# Substitutions in a nanobody against a Sodalis GlcG/HbpS family protein

The starting design is a 114-residue nanobody (VHH) modelled against a GlcG/HbpS family heme-binding protein from Sodalis.

Target sequence: MAFGAHHRCPPLPRLLAQRKAYTALMLRRSTCQVSEEVQRGAMALGVLNDAMLLPMPGGMPIRMQGAVVGAIGISGLPVEQDIALAESWAQRFG

Starting nanobody: DVQLQESGGGLVQAGGSLRLSCAASGSVSSFYGMGWWRQAPGKEREFVARINSRGRILLADSVKGRFTISIDSAENTLALQMNRLKPEDTAVYYCFATLDSFYWGQGTQVTVSS

A model of the two together, with the target as the first chain:
């Protein structure tokens, strides 16, 4: 399992970053998209019965030739900055 | 799969202006964010500007007050208006977009001469 860069930060943001990466990896799409699907009612995470899933922006899959090979998760900043940093890391690996 | 195509780059004298455009194969209103990165010779890629689907804008400190990012829904394009250009703005500018994944284009060269 792969997740985003690990900063020296309080335990909660670190755990959230891991869960965002996990979510992007398992659901094979950005947690921006997962969050929107949940908000719109197109997905119910409770049905998946996986407590690690987190529909919170800041997670991004890493793709190689269309296949998801890993994911990045960023937490601890204002939400748009979490997203921008996840995008930054994704472009370095993509 | 999202395709992005940058245009509008070129050579301009310091103090001048350029407007970059980025055309997308999908609807620009459907992306969770779009923006611009740049890469100067011998340097790492550097964030420039980002706009999300609700119109919230994030700018790098080095371009605040000089660059404006916007979405043109009628043209289905992202734009970057670059004013008061400096030689240090010389770089390849890449458009990016976020949907199910992160996408970016091939880049357009901007060269600012002193």
């Amino acid at each position: 399992m792969a997740f985003g860069a690990h900063h020296r930060c309080p335990p909660l943001p670190r755990l959230l970053a891991q869960r965002k990466a996990y979510t992007a990896l398992m659901l094979r799409r950005s947690t921006c998209q997962v969050s929107e699907e949940v908000q719109r009612g197109a997905m119910a995470l409770g049905v998946l019965n996986d407590a690690m899933l987190l529909p919170m922006p800041g997670g991004m899959p890493i793709r190689m030739q269309g296949a998801v090979v890993g994911a990045i998760g960023i937490s601890g900043l204002p939400v748009e900055q979490d997203i921008a940093l996840a995008e930054s890391w994704a472009q370095r690996f993509g | 799969d999202v395709q992005l195509q940058e245009s509008g780059g070129g050579l301009v004298q310091a103090g001048g202006s350029l407007r970059l455009s980025c055309a997308a194969s999908g609807s620009v209103s459907s992306f969770y964010g779009m923006g611009w990165w740049r890469q100067a010779p011998g340097k790492e890629r550097e964030f420039v500007a980002r706009i999300n689907s609700r119109g919230r804008i994030l700018l790098a400190d080095s371009v605040k007050g000089r660059f404006t990012i916007s979405i043109d829904s009628a043209e289905n394009t992202l734009a970057l208006q670059m004013n008061r250009l400096k030689p240090e703005d010389t770089a390849v500018y890449y458009c990016f977009a976020t949907l199910d994944s992160f996408y970016w284009g091939q880049g357009t060269q901007v060269t600012v001469s002193s």

Numbering runs sequentially along each chain and follows no antibody scheme. All structures and effects on binding described here come from computation, not experiment.

The nanobody's CDR3 runs from the target's Ser30 loop across the strand residues Met60 and Arg63 to a helix bearing Glu87 and Gln91. CDR2 meets Glu80 and Glu87 of that helix, while framework residues Trp37, Arg45 and Trp104 cover Ser88 and Gln91. Tyr32 of CDR1 rests on another helix.

Each variant is built on and compared with the best design so far, called the parent. Substitutions are always in the nanobody.

## p.Thr98Ile + p.Asp100Asn

In CDR3, Thr98 touches the target's Met60 and hydrogen-bonds to Glu87. Asp100 forms backbone hydrogen bonds with target Ser30 and Gln33 and a salt bridge with Arg63.

The model finds this variant far less likely to bind, and cannot place it reliably. Isoleucine lacks threonine's hydroxyl and asparagine lacks aspartate's charge, but either change, or both, could be responsible.

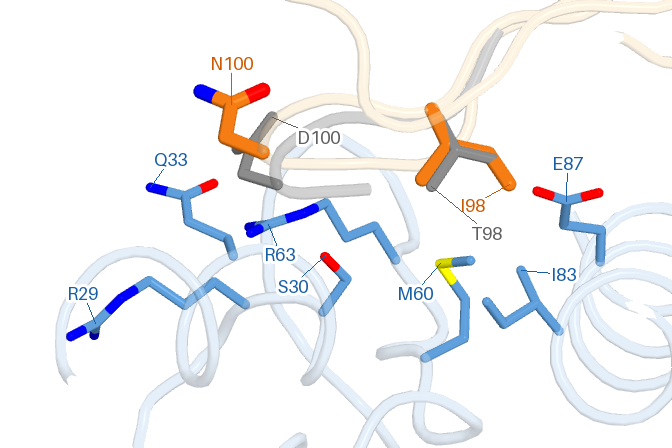
p.Thr98Ile + p.Asp100Asn overlaid on the parent's pose near target Ser30, Met60, Arg63 and Glu87, with old side chains gray, new ones orange and target residues blue. The close-ups each come from a single predicted structure, whose polar contacts are dashed; only those that persist from model to model count as bonds in the text.

## p.Tyr32Ser

Tyr32 of CDR1 lies against the target's Cys32, Gln33 and Glu36.

With serine here, binding becomes much less likely by the model, and no dependable pose emerges. Serine keeps a hydroxyl but probably cannot cover the helix as a ring does.

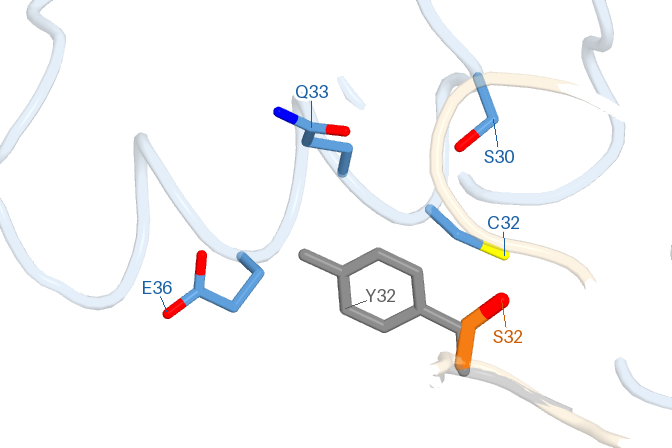
p.Tyr32Ser overlaid on the parent's pose, beside target Cys32, Gln33 and Glu36.

## p.Phe96Leu

Phe96, at the base of CDR3, only grazes the target's Glu87.

The predicted chance of binding falls sharply, leaving the pose uncertain. So slight a contact does not explain this; the ring may instead support the loop's shape.

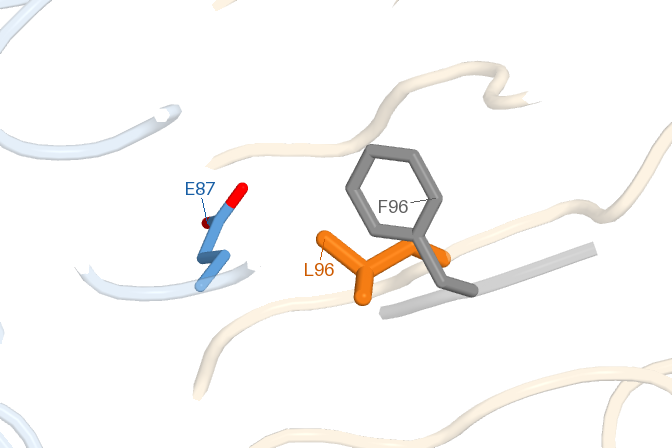
p.Phe96Leu beside target Glu87.

## p.Tyr32Phe + p.Arg50Tyr

Tyr32 covers target Cys32, Gln33 and Glu36. Arg50 of CDR2 forms salt bridges with the target's Glu80 and Glu87 and leans on Ile83.

Together, the substitutions make binding far less likely in the model, which settles on no clear pose. Losing a positive charge between glutamates looks more disruptive than losing a hydroxyl, although this variant cannot separate the two.

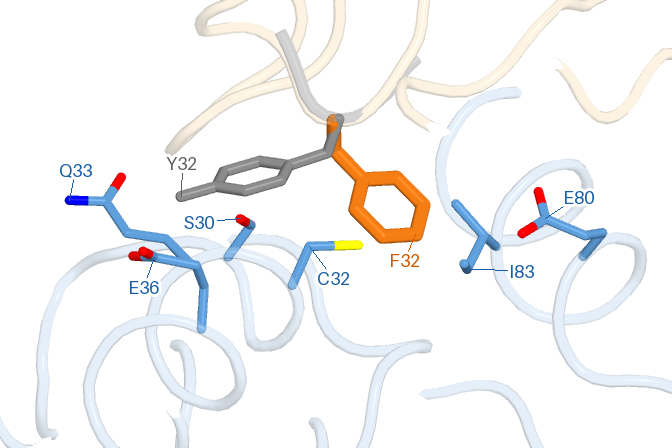
p.Tyr32Phe overlaid on the parent's pose, with target Cys32, Gln33, Glu36, Glu80 and Ile83.

## p.Asp100Trp

Asp100 holds its backbone against target Ser30 and Gln33, and its side chain pairs with Arg63.

By the model, this variant is much less likely to bind, and its placement is unreliable. A bulky indole may keep the CDR3 backbone from approaching the Ser30 loop.

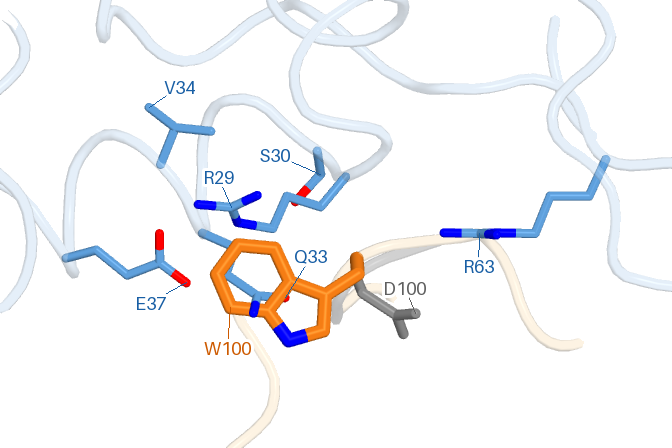
p.Asp100Trp overlaid on the parent's pose, near target Arg29, Ser30, Gln33 and Arg63.

## p.Asn52Ile

Asn52 of CDR2 touches and hydrogen-bonds to the target's Glu80.

Isoleucine leaves the nanobody far less likely to bind, by the model, with no trustworthy pose. Its side chain cannot donate a hydrogen bond and would presumably put hydrocarbon against a carboxylate.

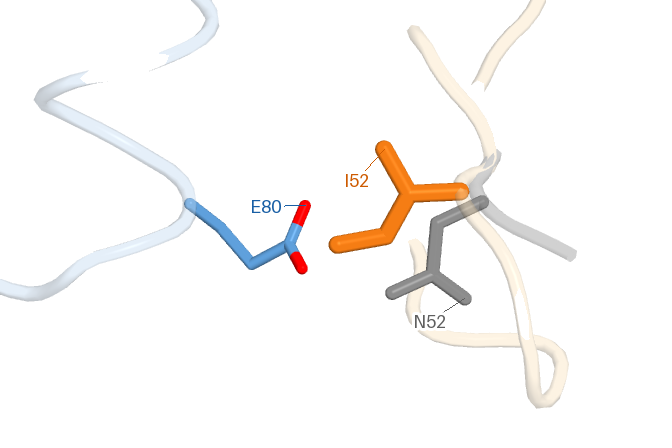
p.Asn52Ile overlaid on the parent's pose, beside target Glu80.

## p.Thr98Lys

Thr98 sits between the target's Met60 and Glu87, hydrogen-bonding to the latter.

The modelled likelihood of binding drops steeply, and the pose becomes doubtful. Lysine could in principle pair with a glutamate, but this spot probably suits a short polar side chain, which neither lysine nor the earlier isoleucine provides.

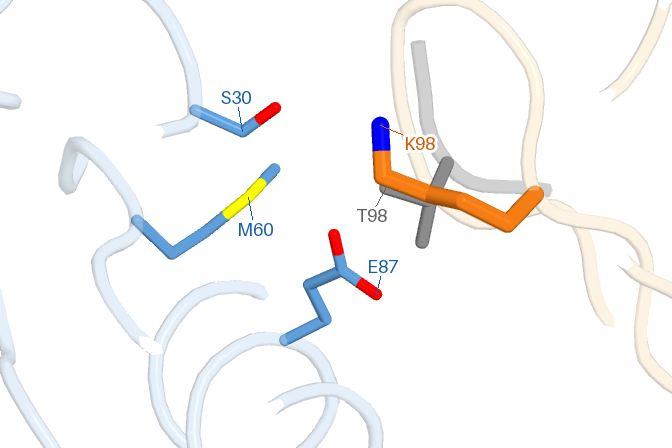
p.Thr98Lys with target Ser30, Met60 and Glu87.

## p.Phe102Trp

Phe102 of CDR3 nestles among the target's Met60, Glu87, Ala90 and Gln91.

The model rates tryptophan as much less likely to bind and offers no convincing complex. The larger ring system may not fit between strand and helix.

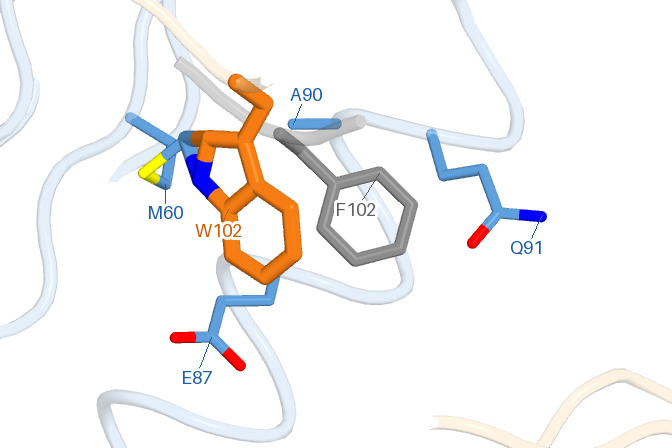
p.Phe102Trp among target Met60, Glu87, Ala90 and Gln91.

## p.Ser101Gly

Ser101 of CDR3 contacts the target's Arg63 and hydrogen-bonds to it.

Binding is predicted to be far less likely, with no well-defined pose. Glycine offers no side chain to the target's strand and may also make the loop too flexible.

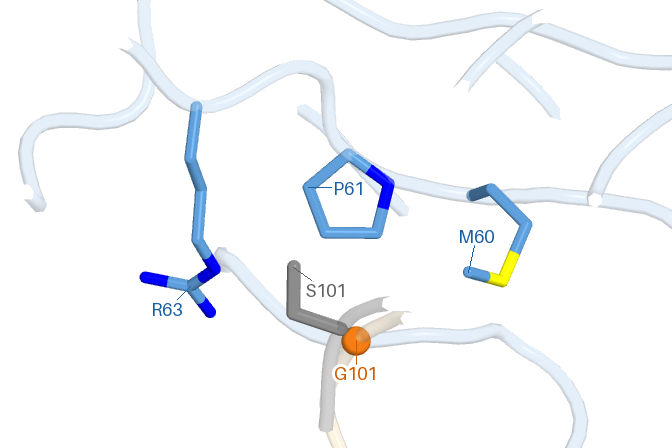
p.Ser101Gly near target Met60, Pro61 and Arg63.

## p.Tyr32Trp + p.Arg50Leu

Tyr32 rests on target Cys32, Gln33 and Glu36, while Arg50 bridges Glu80 and Glu87.

This pair is also far less likely to bind, according to the model, and its orientation is unresolved. Leucine cannot form salt bridges and tryptophan may crowd the helix; their shares of the loss are unknown.

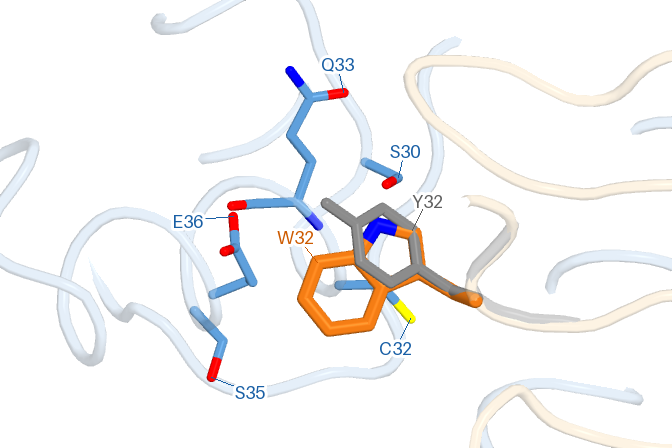
p.Tyr32Trp overlaid on the parent's pose, near target Ser30, Cys32, Gln33 and Glu36.

## p.Leu99Arg + p.Ser101Asp

In CDR3, Leu99 makes a backbone hydrogen bond to the target's Ser30, and Ser101 hydrogen-bonds to Arg63.

The variant is about as likely to bind as the parent, by the model, so the starting design stays.

Arg99 keeps the backbone bond. Asp101 forms a salt bridge with target Arg63, but Asp100 loses its own, so the charge pairing seems merely to move. The nanobody's Leu58 also reaches target Gln81, and Thr98 settles against Glu87, without evident net benefit.

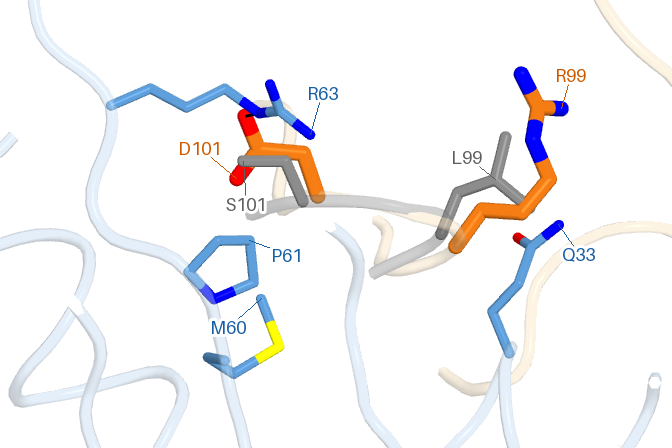
p.Leu99Arg + p.Ser101Asp with target Gln33, Met60, Pro61 and Arg63.

## p.Ser101Leu

Ser101 touches only the target's Arg63, to which it hydrogen-bonds.

Leucine makes the nanobody more likely to bind, by the model, and this variant becomes the parent.

Leu101 gives up the hydrogen bond but lies against target Pro61 as well as Arg63. Nearby, Phe102 gains a backbone hydrogen bond to Arg63, and Leu58 meets Gln81. Asp100 loses its salt bridge and Trp104 its contact with Gln91. Covering the proline and the arginine's hydrocarbon stem is apparently worth more than the polar contacts surrendered.

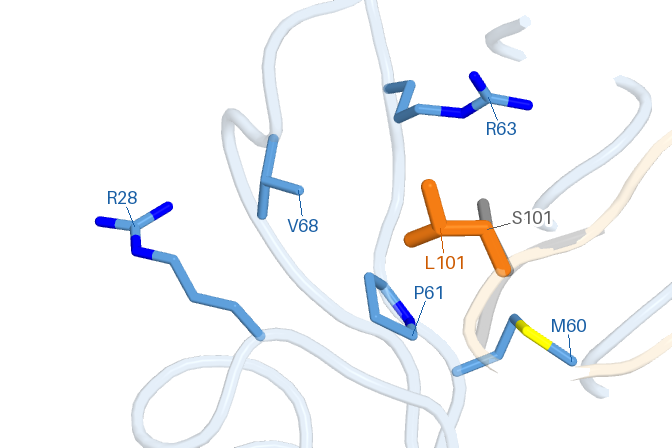
p.Ser101Leu near target Arg28, Pro61, Arg63 and Val68.

## p.Phe102Met

Phe102 contacts target Met60, Glu87, Ala90 and Gln91, and now bonds to Arg63 through its backbone.

The predicted likelihood of binding rises, so Met102 joins Leu101 in the parent.

Methionine keeps Met60, Glu87 and the backbone bond, while releasing Ala90 and Gln91. Elsewhere, Tyr32 gains a hydrogen bond to target Gln33 as Asp100 loses one. Trp104 shifts from target Gly94 back to Gln91, and Arg45 no longer lies against Gln91. These exchanges give no obvious explanation, but a flexible side chain may fit a tight site better, consistent with the tryptophan result.

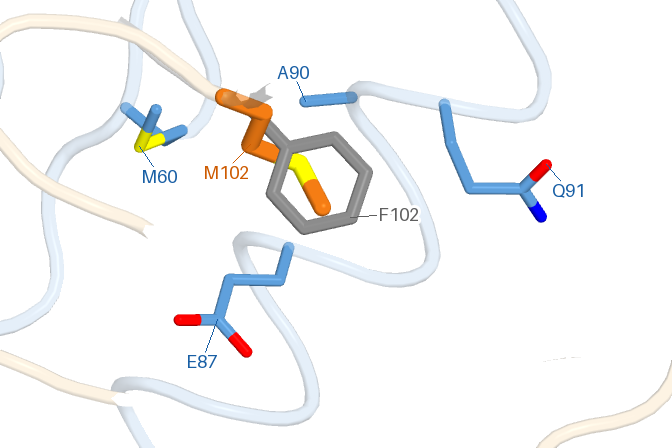
p.Phe102Met among target Met60, Glu87, Ala90 and Gln91.

## p.Tyr32Phe + p.Leu101Phe

Tyr32 covers target Cys32, Gln33 and Glu36 and hydrogen-bonds to Gln33. Leu101 lies on Pro61 and Arg63.

By the model, this variant is more likely to bind than its parent, and both substitutions are carried forward.

Phe32 keeps the helix contacts without the hydrogen bond. Phe101 extends its reach to target Arg28 and Val68. That broader coverage is a plausible source of the gain, though neither substitution is tested alone. Phe32's acceptability here also points toward Arg50 as the problem in p.Tyr32Phe + p.Arg50Tyr, albeit on a different parent.

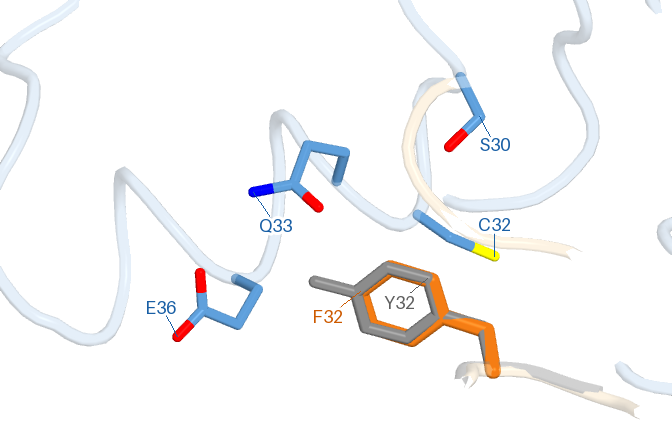
p.Tyr32Phe beside target Ser30, Cys32, Gln33 and Glu36.

## p.Ser53Arg

Ser53 of CDR2 has no consistent contact with the target.

The model sees essentially no change in the likelihood of binding, and the parent keeps serine.

Arg53 does form a salt bridge with the target's Glu36. At the interface's edge, competition from water and the cost of ordering a long side chain may cancel the benefit.

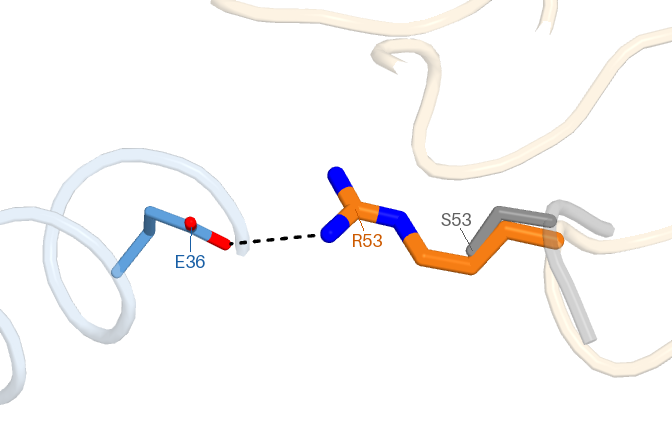
p.Ser53Arg beside target Glu36.

## p.Arg50Lys

Arg50 still bridges the target's Glu80 and Glu87, and in this parent it also touches Ala84.

Lysine makes binding far less likely by the model, which can no longer position the nanobody with confidence. Charge alone seems insufficient: arginine's broad guanidinium group can probably span both glutamates in a way that lysine's amine cannot.

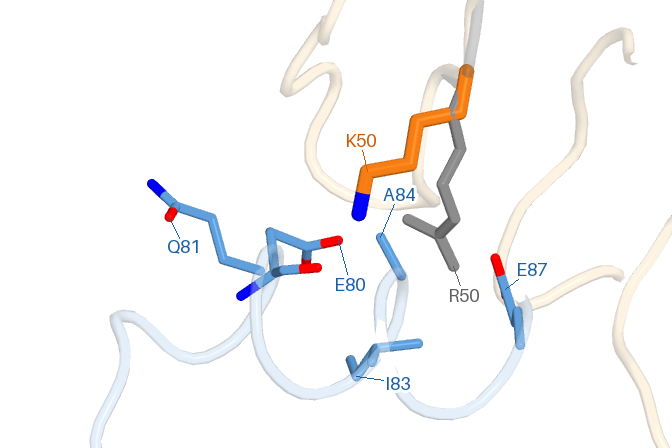
p.Arg50Lys overlaid on the parent's pose, near target Glu80, Ala84 and Glu87.

## p.Tyr103Leu

Tyr103, at the end of CDR3, merely brushes the target's Arg63.

This variant is predicted to be much less likely to bind and has no secure pose. The contacts do not account for the loss; like Phe96, the ring may brace CDR3.

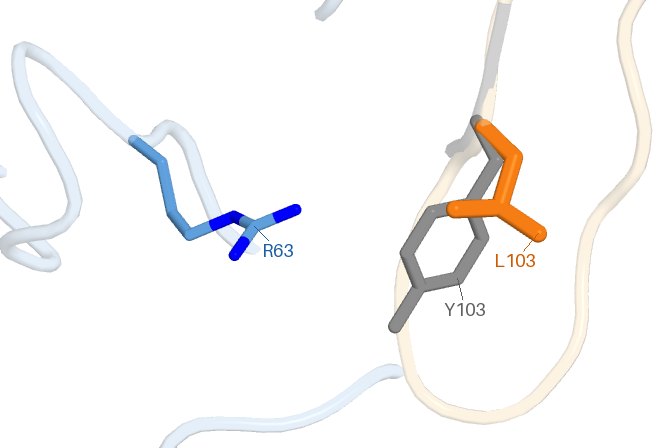
p.Tyr103Leu overlaid on the parent's pose, beside target Arg63.

## The resulting design

The best design carries p.Tyr32Phe + p.Ser101Phe + p.Phe102Met relative to the start. By the model, it is far more likely to bind than the starting nanobody, and its interface is confidently predicted. In that complex, framework Glu44 also forms a salt bridge with target Arg92, and Met102 touches Gln91.

Final nanobody: DVQLQESGGGLVQAGGSLRLSCAASGSVSSFFGMGWWRQAPGKEREFVARINSRGRILLADSVKGRFTISIDSAENTLALQMNRLKPEDTAVYYCFATLDFMYWGQGTQVTVSS

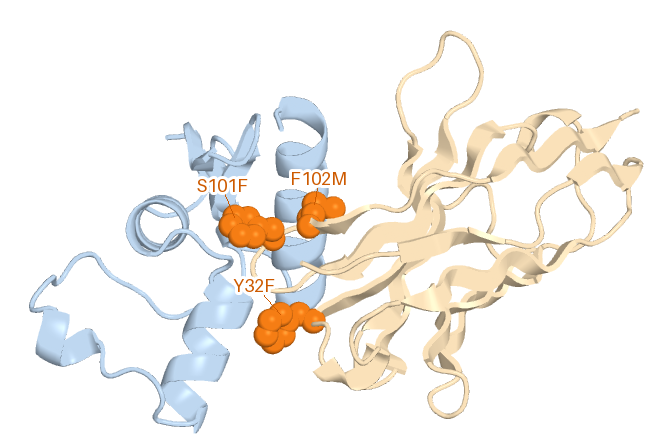
The whole final complex, with the target pale blue, the nanobody pale orange and side chains that differ from the start as orange spheres.

## What this target wants from a binder

The predictions favor precise polar partners for the target's acidic helix: Arg50 spanning Glu80 and Glu87, Asn52 at Glu80, and a short, hydroxyl-bearing Thr98 at Glu87. The backbone of nanobody residues 99 and 100 should stay against target Ser30, with aspartate the best-supported choice at 100.

Around that core, they favor a large hydrophobic side chain at 101 over target Arg28, Pro61, Arg63 and Val68, flexible methionine at 102 against Met60, and phenylalanine or tyrosine at 32 on the Cys32 helix. Framework Trp37 and Trp104 cover target Ser88 and Gln91, though neither is varied.

The model argues against replacing Arg50, even with lysine, against tryptophan at 100 or 102, and against shrinking 32 to serine or 101 to glycine. Phe96 and Tyr103 are best left aromatic despite their faint contacts. Adding a peripheral salt bridge, as at 53, brings no predicted gain.